# An antibody Fv against a Streptomyces helix-turn-helix protein

Target, a helix-turn-helix domain-containing protein: MMSTEETLRLTVAALMQLTRERQPDVAAAIGLTQPQLSRRQSGKSAWTLTDCDRLAAHWGMPTLDLLAGPTHAAGCLPAARRPTTGTQTAMPLAPPAPAPPAPPTAPPAPAE

Starting antibody Fv: VH: EVKLLESGGGLVQPGGSQKLSCAASGFTISDYLMSWVRQAPGKGLEWIGEITSTEGTTNYTPSLKDKFIISRDNAKNTLYLQMSKVRSEDTALYYCARVAGNAFQYWGQGTTLTVSS VL: DIVMTQAAFSNPVTLGTSASISCRSSKSLTLSNGNAFLYWYLQKPGQSPQLLIYQGSYRFSGVPDRFSSSGSGTDFTLRISRVEAEDVGVYYCAQAYNIRRTFGGGTKLEIK

Computed backbone of the complex, before any changes:
């Protein structure tokens, strides 16, 4: 049985491959240096819960879905972030959003 | 449906303190990175800071560090912004936002803090 | 911090024509996959900001395909084809490099 951290390392690798991100890209997204991220992925340093929260925010899913394994996490990745074979050069569409918010009940922000 | 509702604004004297609230519905706030952003009258947007989902780690714009404290109450599904030693330049419309993909995907309507001179 | 620079006003446009809004960052925001730590928001008069474009080029859900973003490195452009009256407002670029966020000063789109 793999540990949660071993599973997370596989998930990070899988998501990086799906999004075509490299270690420097992910490190910049979550506030690490590339060597700090590399040590986490090689098992020389542990991923922290804060790291997991930032990885999840970067890839657009709740932290528990990120931690649930590489197959589950890949399925939670927003469709625009997944590769679209034969359509990679097409403009990606964002995932469906919830309905727009209701009109504001507070004073409107001034326009410039 | 995702909904964010800020409250707790109003008139405050310089040097005073205020606590703003953001009630979330349609999602659990501890599942997402949450943020506060403000907009002074006639001005642009300024990021205040964030709180991470599971661990609750906070980060702030450096000039606002030690003046503003972000916290949350998971049982009430509510985000807070505690402000101290407020000045006239803190007069603004204060928004909370849910973060995903490192973007502010959902915003509340904002609550106005007015600091009298 | 990374400084994001925008002109305060766009050239006024005629309904149905194209508009372009420029944003410049003090640091390169480009990832190895061609995306960027670059985001676009629209604040319509009297409303809260709304997300248009994330990670340099992806449209958020519900955003019409007449909005697109291009650019790399330090120079980015939001293009609006077939401008409609509802597109009036202030457009903000923002960056999310290394967990810090900063916004440009905003560019007001005006209709002739």
């Amino acid at each position: 049985m793999m540990s949660t951290e071993e599973t997370l390392r596989l998930t990070v690798a899988a998501l990086m491959q799906l999004t075509r991100e490299r270690q420097p890209d992910v490190a910049a997204a979550i506030g690490l240096t590339q060597p700090q991220l590399s040590r986490r992925q090689s098992g020389k340093s542990a991923w922290t819960l804060t790291d997991c929260d930032r990885l999840a925010a970067h890839w657009g899913m709740p932290t528990l879905d990120l931690l649930a394994g590489p197959t589950h996490a890949a399925g939670c990745l927003p469709a625009a972030r997944r590769p679209t074979t034969g359509t990679q050069t097409a403009m990606p569409l964002a995932p469906p959003a919830p309905a727009p918010p209701a009109p504001p009940t507070a004073p409107p922000a001034p326009a410039e | 449906e995702v909904k964010l509702l800020e409250s707790g604004g109003g008139l405050v004297q310089p040097g005073g303190s205020q606590k703003l609230s953001c009630a979330a519905s349609g999602f659990t706030i501890s599942d997402y990175l949450m943020s506060w952003v403000r907009q002074a009258p006639g001005k642009g947007l300024e990021w205040i800071g964030e709180i991470t989902s599971t661990e609750g780690t906070t980060n702030y714009t450096p000039s606002l560090k030690d003046k503003f404290i972000i916290s949350r109450d998971n049982a009430k599904n509510t985000l807070y912004l505690q402000m101290s030693k407020v000045r006239s330049e803190d007069t603004a419309l204060y928004y909370c936002a849910r973060v995903a993909g490192n973007a502010f995907q959902y915003w509340g309507q904002g609550t106005t803090l007015t600091v009298s001179s | 911090d990374i400084v994001m620079t925008q002109a305060a006003f766009s050239n006024p446009v005629t309904l149905g024509t194209s508009a372009s809004i420029s944003c410049r960052s003090s640091k390169s925001l480009t990832l190895s996959n061609g995306n960027a730590f670059l985001y676009w928001y629209l604040q319509k008069p009297g409303q809260s900001p709304q997300l248009l474009i994330y990670q340099g080029s992806y449209r958020f859900s519900g955003v019409p395909d007449r909005f697109s973003s291009s650019g790399s490195g330090t120079d980015f452009t939001l293009r609006i084809s077939r401008v409609e009256a509802e597109d009036v407002g202030v457009y903000y670029c923002a960056q999310a490099y290394n967990i810090r966020r900063t916004f440009g000063g905003g560019t007001k789109l005006e209709i002739k």

The site had two main patches. Heavy CDR-H2 met the target helix carrying Thr50, Asp53 and Arg54, with CDR-H3 alongside at Ala57 and His58. Light CDR-L1 and CDR-L3 covered the target from Thr19 to Ile30, while CDR-L2 reached Ala80 and Arg81.

All structures and binding outcomes here were computed, and none was tested experimentally. Numbering is sequential along each chain. Antibody residues are marked heavy or light; unmarked residues belong to the target.

## Heavy Glu55→Ser + heavy Gly101→Leu

Heavy Glu55 lay against Leu49 and Thr50 and bonded to Asp53 through its backbone; heavy Gly101 made a backbone hydrogen bond with Ala57. The mutant ranked higher and became the working design. The serine added hydrogen bonds to Thr50 and Asp53, and the leucine added packing against Trp59, Gly60 and Pro104. Removing a negative charge beside Asp53 and burying more surface could both have contributed.

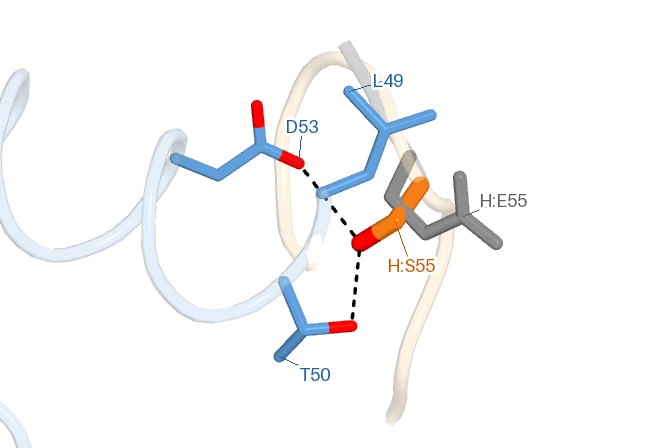
Heavy Glu55→Ser beside Leu49, Thr50 and Asp53, with the old side chain gray, the new one orange and the target blue. Here and below, any dashes link polar atoms that lie close in one sampled model; the text counts only contacts that most of the models share.

## Light Ser32→Asn + light Asn98→Pro

Light Ser32 touched Arg22 and held Asp25 through both side chain and backbone, while light Asn98 bonded backbone to backbone with Ala28. This pair was predicted to be severely damaging. Only the backbone bond to Asp25 survived, and light Asn33 lost Thr19 and Arg20. The proline rested on Ala29 and Ile30 but, having no amide hydrogen, may have been unable to sustain the Ala28 bond.

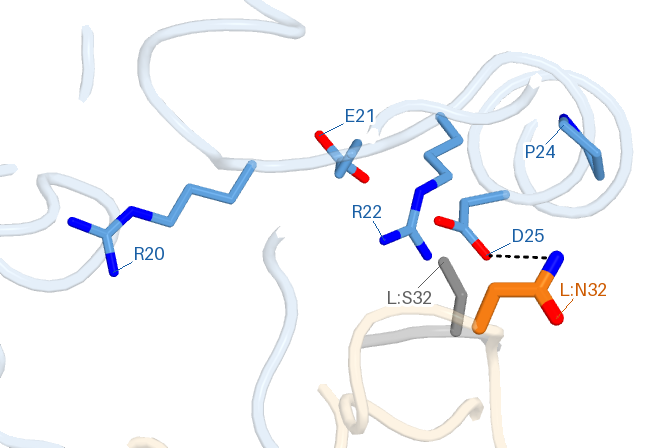
Light Ser32→Asn near Arg22 and Asp25.

## Heavy Ser55→Tyr + light Ser32→Arg

These serines hydrogen-bonded to the target's aspartates, heavy Ser55 to Asp53 and light Ser32 to Asp25. Replacing both ranked far lower. No reliable bound arrangement emerged, so crowding by the larger side chains was only a conjecture.

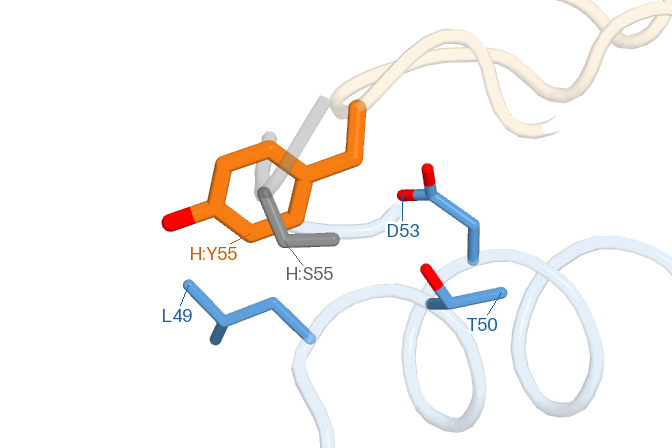
Heavy Ser55→Tyr with Leu49, Thr50 and Asp53.

## Light Tyr58→Val + light Asn98→Gly

Light Tyr58 rested on Ala80, and light Asn98 supplied the backbone bond to Ala28. The combination was expected to help, and it was carried forward. The valine made no lasting contact, though light Tyr54 took over Ala80. The glycine preserved the Ala28 bond, perhaps letting CDR-L3 adopt a more comfortable conformation.

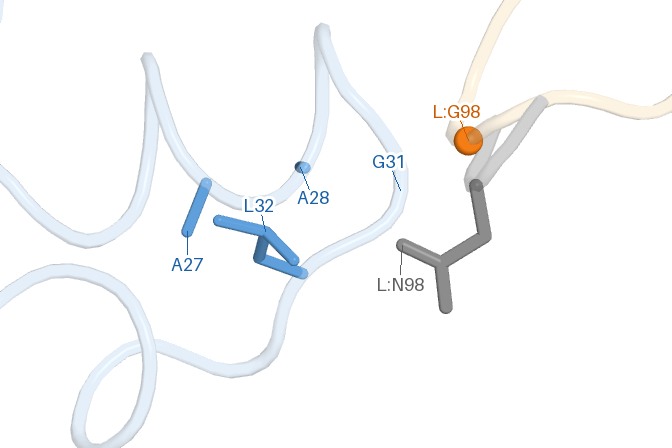
Light Asn98→Gly near Ala27, Ala28 and Gly31.

## Heavy Arg98→Ser + heavy Asn102→Arg

Heavy Arg98 had no stable target contact, whereas heavy Asn102 hydrogen-bonded to His58. The mutations were predicted to be tolerated, leaving the working design in place. The new arginine bonded to the Ala29 backbone and lay against His58, apparently an even exchange.

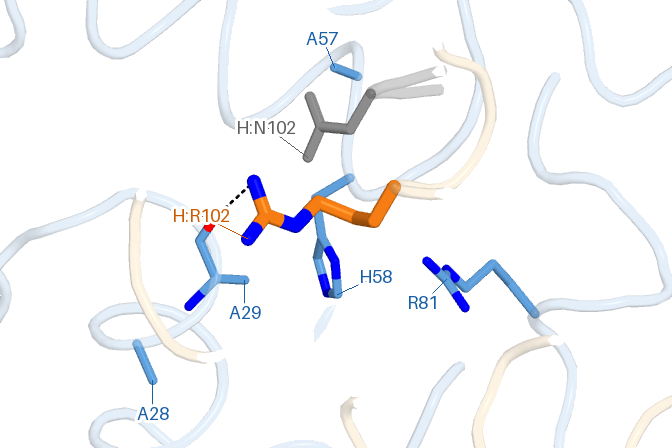
Heavy Asn102→Arg among Ala29, Ala57 and His58.

## Heavy Asn102→Tyr + light Phe37→Tyr

Heavy Asn102 bonded to His58, and light Phe37 covered Ala28 and Ala29. The double tyrosine mutant was expected to hurt badly. Both rings found backbone partners: Ala29 and Arg54 for the heavy, Asp25 for the light. However, the salt bridge from heavy Glu50 to Arg54 and the bond from light Gly98 to Ala28 disappeared, suggesting that the added bulk displaced more valuable interactions.

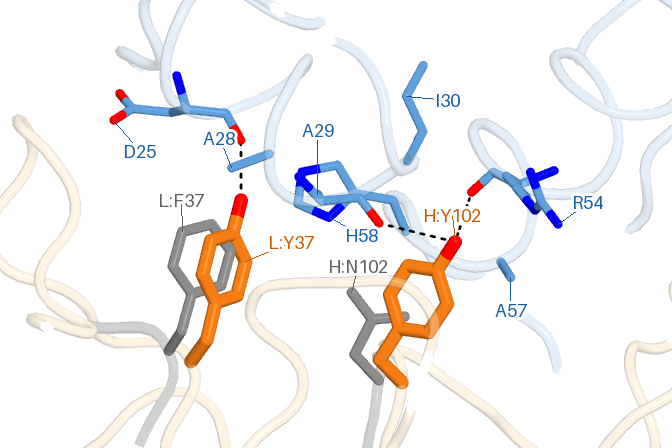
Heavy Asn102→Tyr + light Phe37→Tyr around Asp25, Ala29, Arg54 and His58.

## Heavy Ser55→Trp + heavy Gly56→Arg

Heavy Ser55 bonded to Thr50 and Asp53, and heavy Gly56 only grazed Asp53. The mutant ranked lower. The tryptophan lay on Leu49 and Asp53 without the serine's side-chain bonds, and the arginine formed no salt bridge. Giving up a flexible glycine may also have strained the loop.

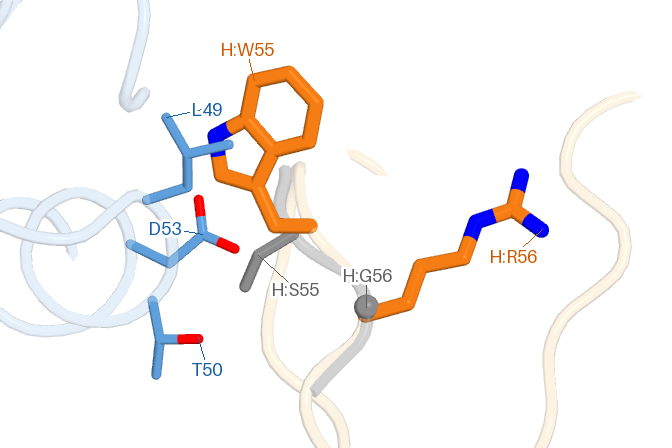
Heavy Ser55→Trp + heavy Gly56→Arg by Leu49, Thr50 and Asp53, with the old binder overlaid on the new pose.

## Heavy Ala100→Ser + light Val58→Tyr

Heavy Ala100 brushed Ala57, while light Val58 had no consistent partner. Together the mutations were predicted to be advantageous, giving a new working design. The restored tyrosine packed against Ala80 and Arg81; the serine remained marginal. Heavy Ser53 gained a bond to Thr63, heavy Leu101 reached Pro78, and heavy Asn102 traded His58 for the Ala57 backbone. The benefit may have come from this overall reseating.

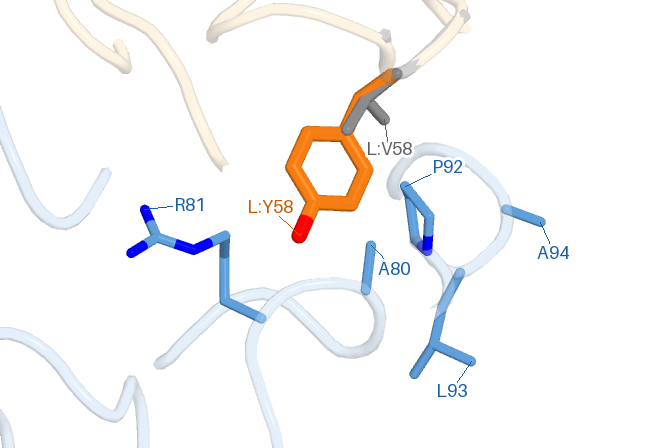
Light Val58→Tyr near Ala80 and Arg81, with the old binder overlaid on the new pose.

## Heavy Asn59→Ser + light Ser61→Lys

Heavy Asn59 skimmed Arg54, and light Ser61 lay outside the interface. The ranking hardly moved, and neither mutation was kept. The new serine hydrogen-bonded to Arg54 while the lysine found no partner, so an extra bond did not guarantee a gain.

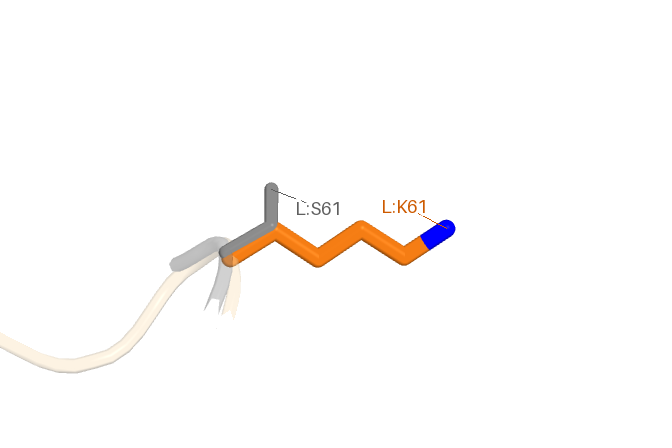
Light Ser61→Lys, with the old binder overlaid on the new pose and no target residue close enough to draw.

## Light Tyr97→Leu + light Gly98→Asn

Both residues engaged Ala28, light Tyr97 by packing and light Gly98 through its backbone. This mutant ranked much lower. Each replacement made only glancing contact with Ala28. Asparagine had supported the backbone bond in earlier designs, so losing the neighboring ring may have loosened the loop.

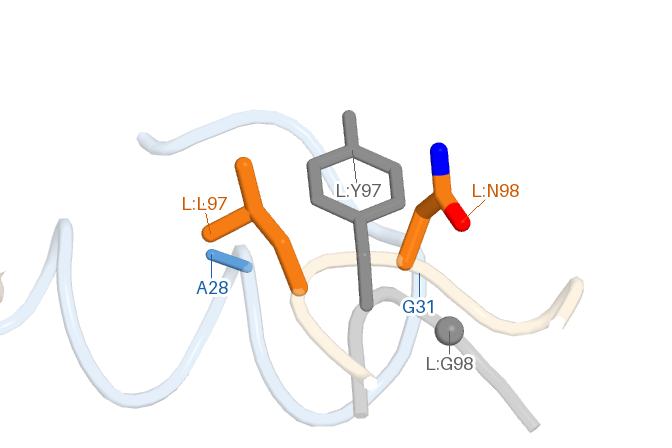
Light Tyr97→Leu + light Gly98→Asn beside Ala28 and Gly31.

## Heavy Thr52→Ile + light Tyr54→Leu

Heavy Thr52 hydrogen-bonded to Asp53; light Tyr54, in the framework, scarcely reached Ala80. The prediction was for serious damage. The isoleucine packed on Asp53 and Arg54 without bonding, and the leucine stayed peripheral. Heavy Ser53 also lost Thr63, and heavy Thr57 its packing on Thr50. A nonpolar group against the Asp53 carboxylate plausibly unsettled CDR-H2.

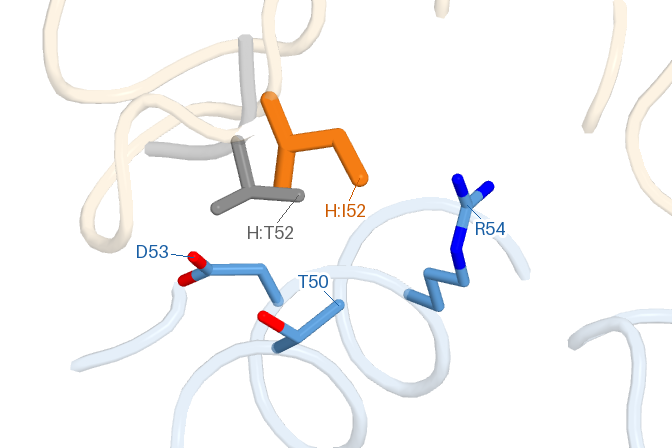
Heavy Thr52→Ile against Thr50, Asp53 and Arg54.

## Heavy Ser100→Gly + light Gly98→Asp

Heavy Ser100 lightly touched Ala57 and Gly60, and light Gly98 held the Ala28 backbone. These changes were expected to hurt considerably. The aspartate lost that bond, and light Gln55 lost its bond to the His58 backbone. A charge beside Ala28 may have been unfavorable, though a more flexible CDR-H3 could share the blame.

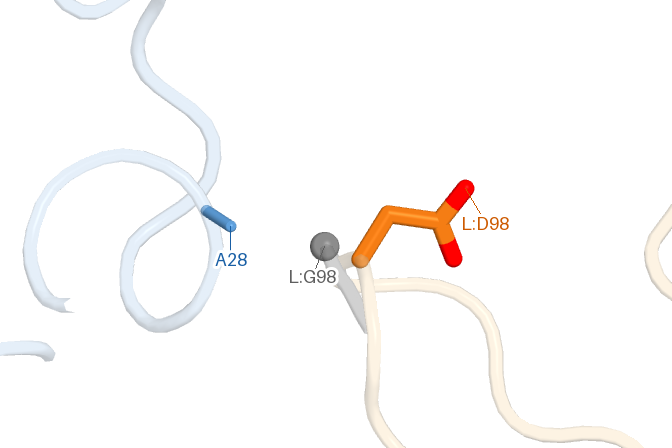
Light Gly98→Asp near Ala28, with the old binder overlaid on the new pose.

## Heavy Asn59→Lys + light Tyr97→Trp

Heavy Asn59 sat at the edge of Arg54, and light Tyr97 lay on Ala28. The pair was predicted to be damaging. Both replacements kept similar contacts, but packing on Leu49, Pro78 and Glu21 was lost elsewhere. Repulsion between the lysine and Arg54, or the larger ring, might have shifted the fit.

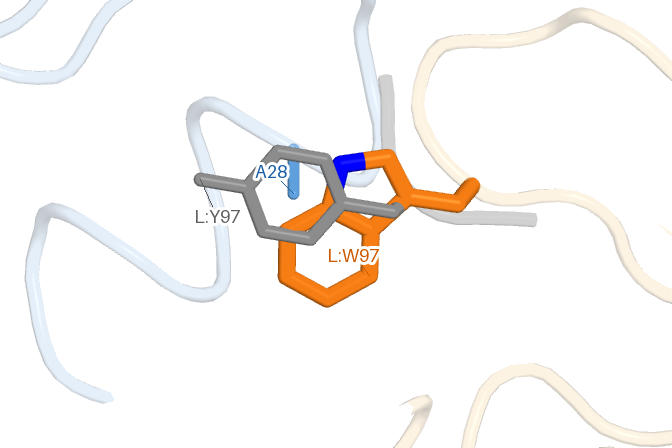
Light Tyr97→Trp next to Ala28.

## Heavy Ser55→Tyr + heavy Tyr106→Gly

Heavy Ser55 bonded to Thr50 and Asp53, while heavy Tyr106 had no regular target contact. The mutant ranked level with the working design and was not adopted. The new tyrosine kept Leu49 and the backbone bond to Asp53, and heavy Thr54 gained Thr63, possibly offsetting the lost bonds. This tolerance cast suspicion on light Ser32→Arg in the earlier pairing, although the backgrounds differed.

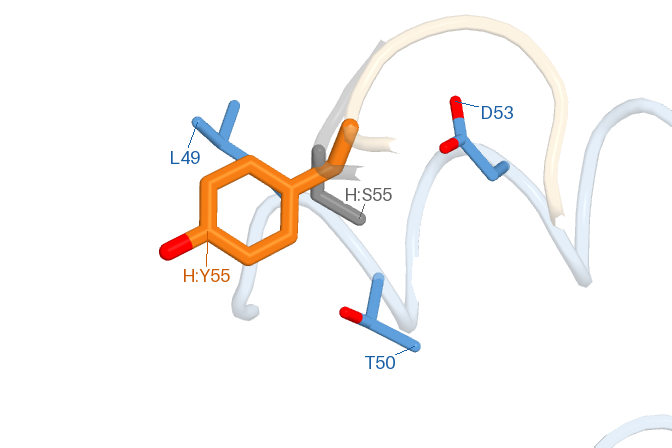
Heavy Ser55→Tyr alongside Leu49, Thr50 and Asp53.

## Heavy Thr54→Ile + heavy Tyr106→Leu

Heavy Thr54 touched Leu49 and bonded to Asp53 through both side chain and backbone; heavy Tyr106 remained apart from the target. The predicted effect was neutral, so the working design stood. The isoleucine retained the backbone bond and packed against Thr63 and Leu64, which probably compensated for the missing hydroxyl. The leucine found no partner.

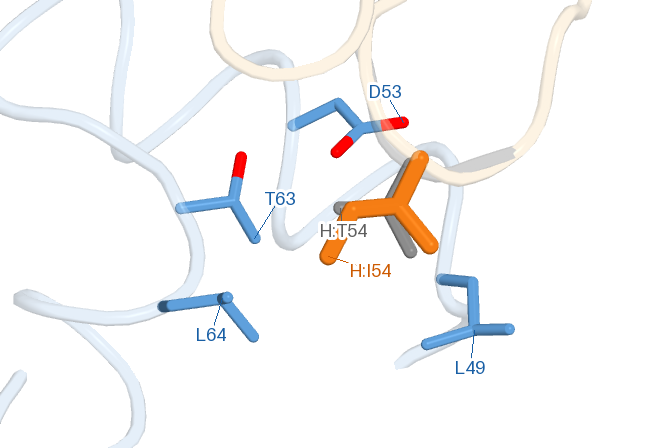
Heavy Thr54→Ile near Asp53, Thr63 and Leu64, with the old binder overlaid on the new pose.

## Light Ser57→Asp + light Tyr58→Trp

Light Ser57 had no persistent contact, and light Tyr58 packed on Ala80 and Arg81. The mutant fell far down the ranking. The tryptophan exchanged Arg81 for Gln88, and the aspartate grazed Thr89 through Met91. Light Gln55 lost the His58 backbone and heavy Leu101 lost Pro78, suggesting that the altered CDR-L2 disturbed its surroundings.

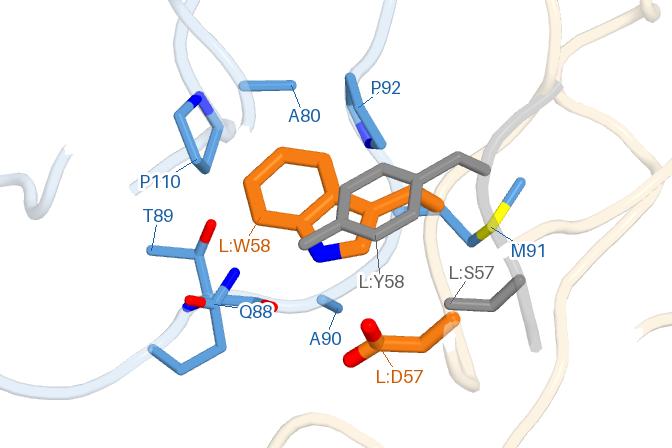
Light Ser57→Asp + light Tyr58→Trp near Ala80, Gln88, Thr89 and Met91.

## The final design

The best design came from the heavy Ala100→Ser + light Val58→Tyr step. It ranked far higher than the start and had a confidently predicted interface. Its net mutations were heavy Glu55→Ser + heavy Ala100→Ser + heavy Gly101→Leu + light Asn98→Gly.

Final sequence: VH: EVKLLESGGGLVQPGGSQKLSCAASGFTISDYLMSWVRQAPGKGLEWIGEITSTSGTTNYTPSLKDKFIISRDNAKNTLYLQMSKVRSEDTALYYCARVSLNAFQYWGQGTTLTVSS VL: DIVMTQAAFSNPVTLGTSASISCRSSKSLTLSNGNAFLYWYLQKPGQSPQLLIYQGSYRFSGVPDRFSSSGSGTDFTLRISRVEAEDVGVYYCAQAYGIRRTFGGGTKLEIK

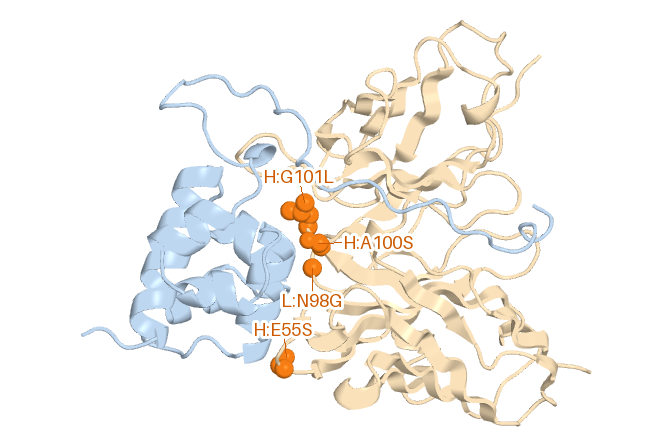
The final complex, with the target pale blue, the binder pale orange and side chains differing from the start as orange spheres.

## What this target wants from a binder

The predictions favored small hydroxyl side chains at the two target aspartates: heavy Thr52, Ser53, Thr54 and Ser55 around Asp53, and light Ser32 at Asp25. Heavy positions 54 and 55 could accept larger residues, while heavy Glu50 supplied a countercharge to Arg54.

Nonpolar packing was favored from heavy Leu101 against Trp59, Gly60 and Pro78, from light Phe37 and Tyr97 over Ala28, and from light Tyr58 at Ala80 and Arg81. Light Gly98 preserved the Ala28 backbone bond, which was absent in several of the poorest mutants.

The predictions argued against removing the hydroxyl at heavy 52, enlarging light 32, placing proline or aspartate at light 98, and enlarging the light-chain aromatics. Because mutations came in pairs, each of these single-position lessons remained an inference.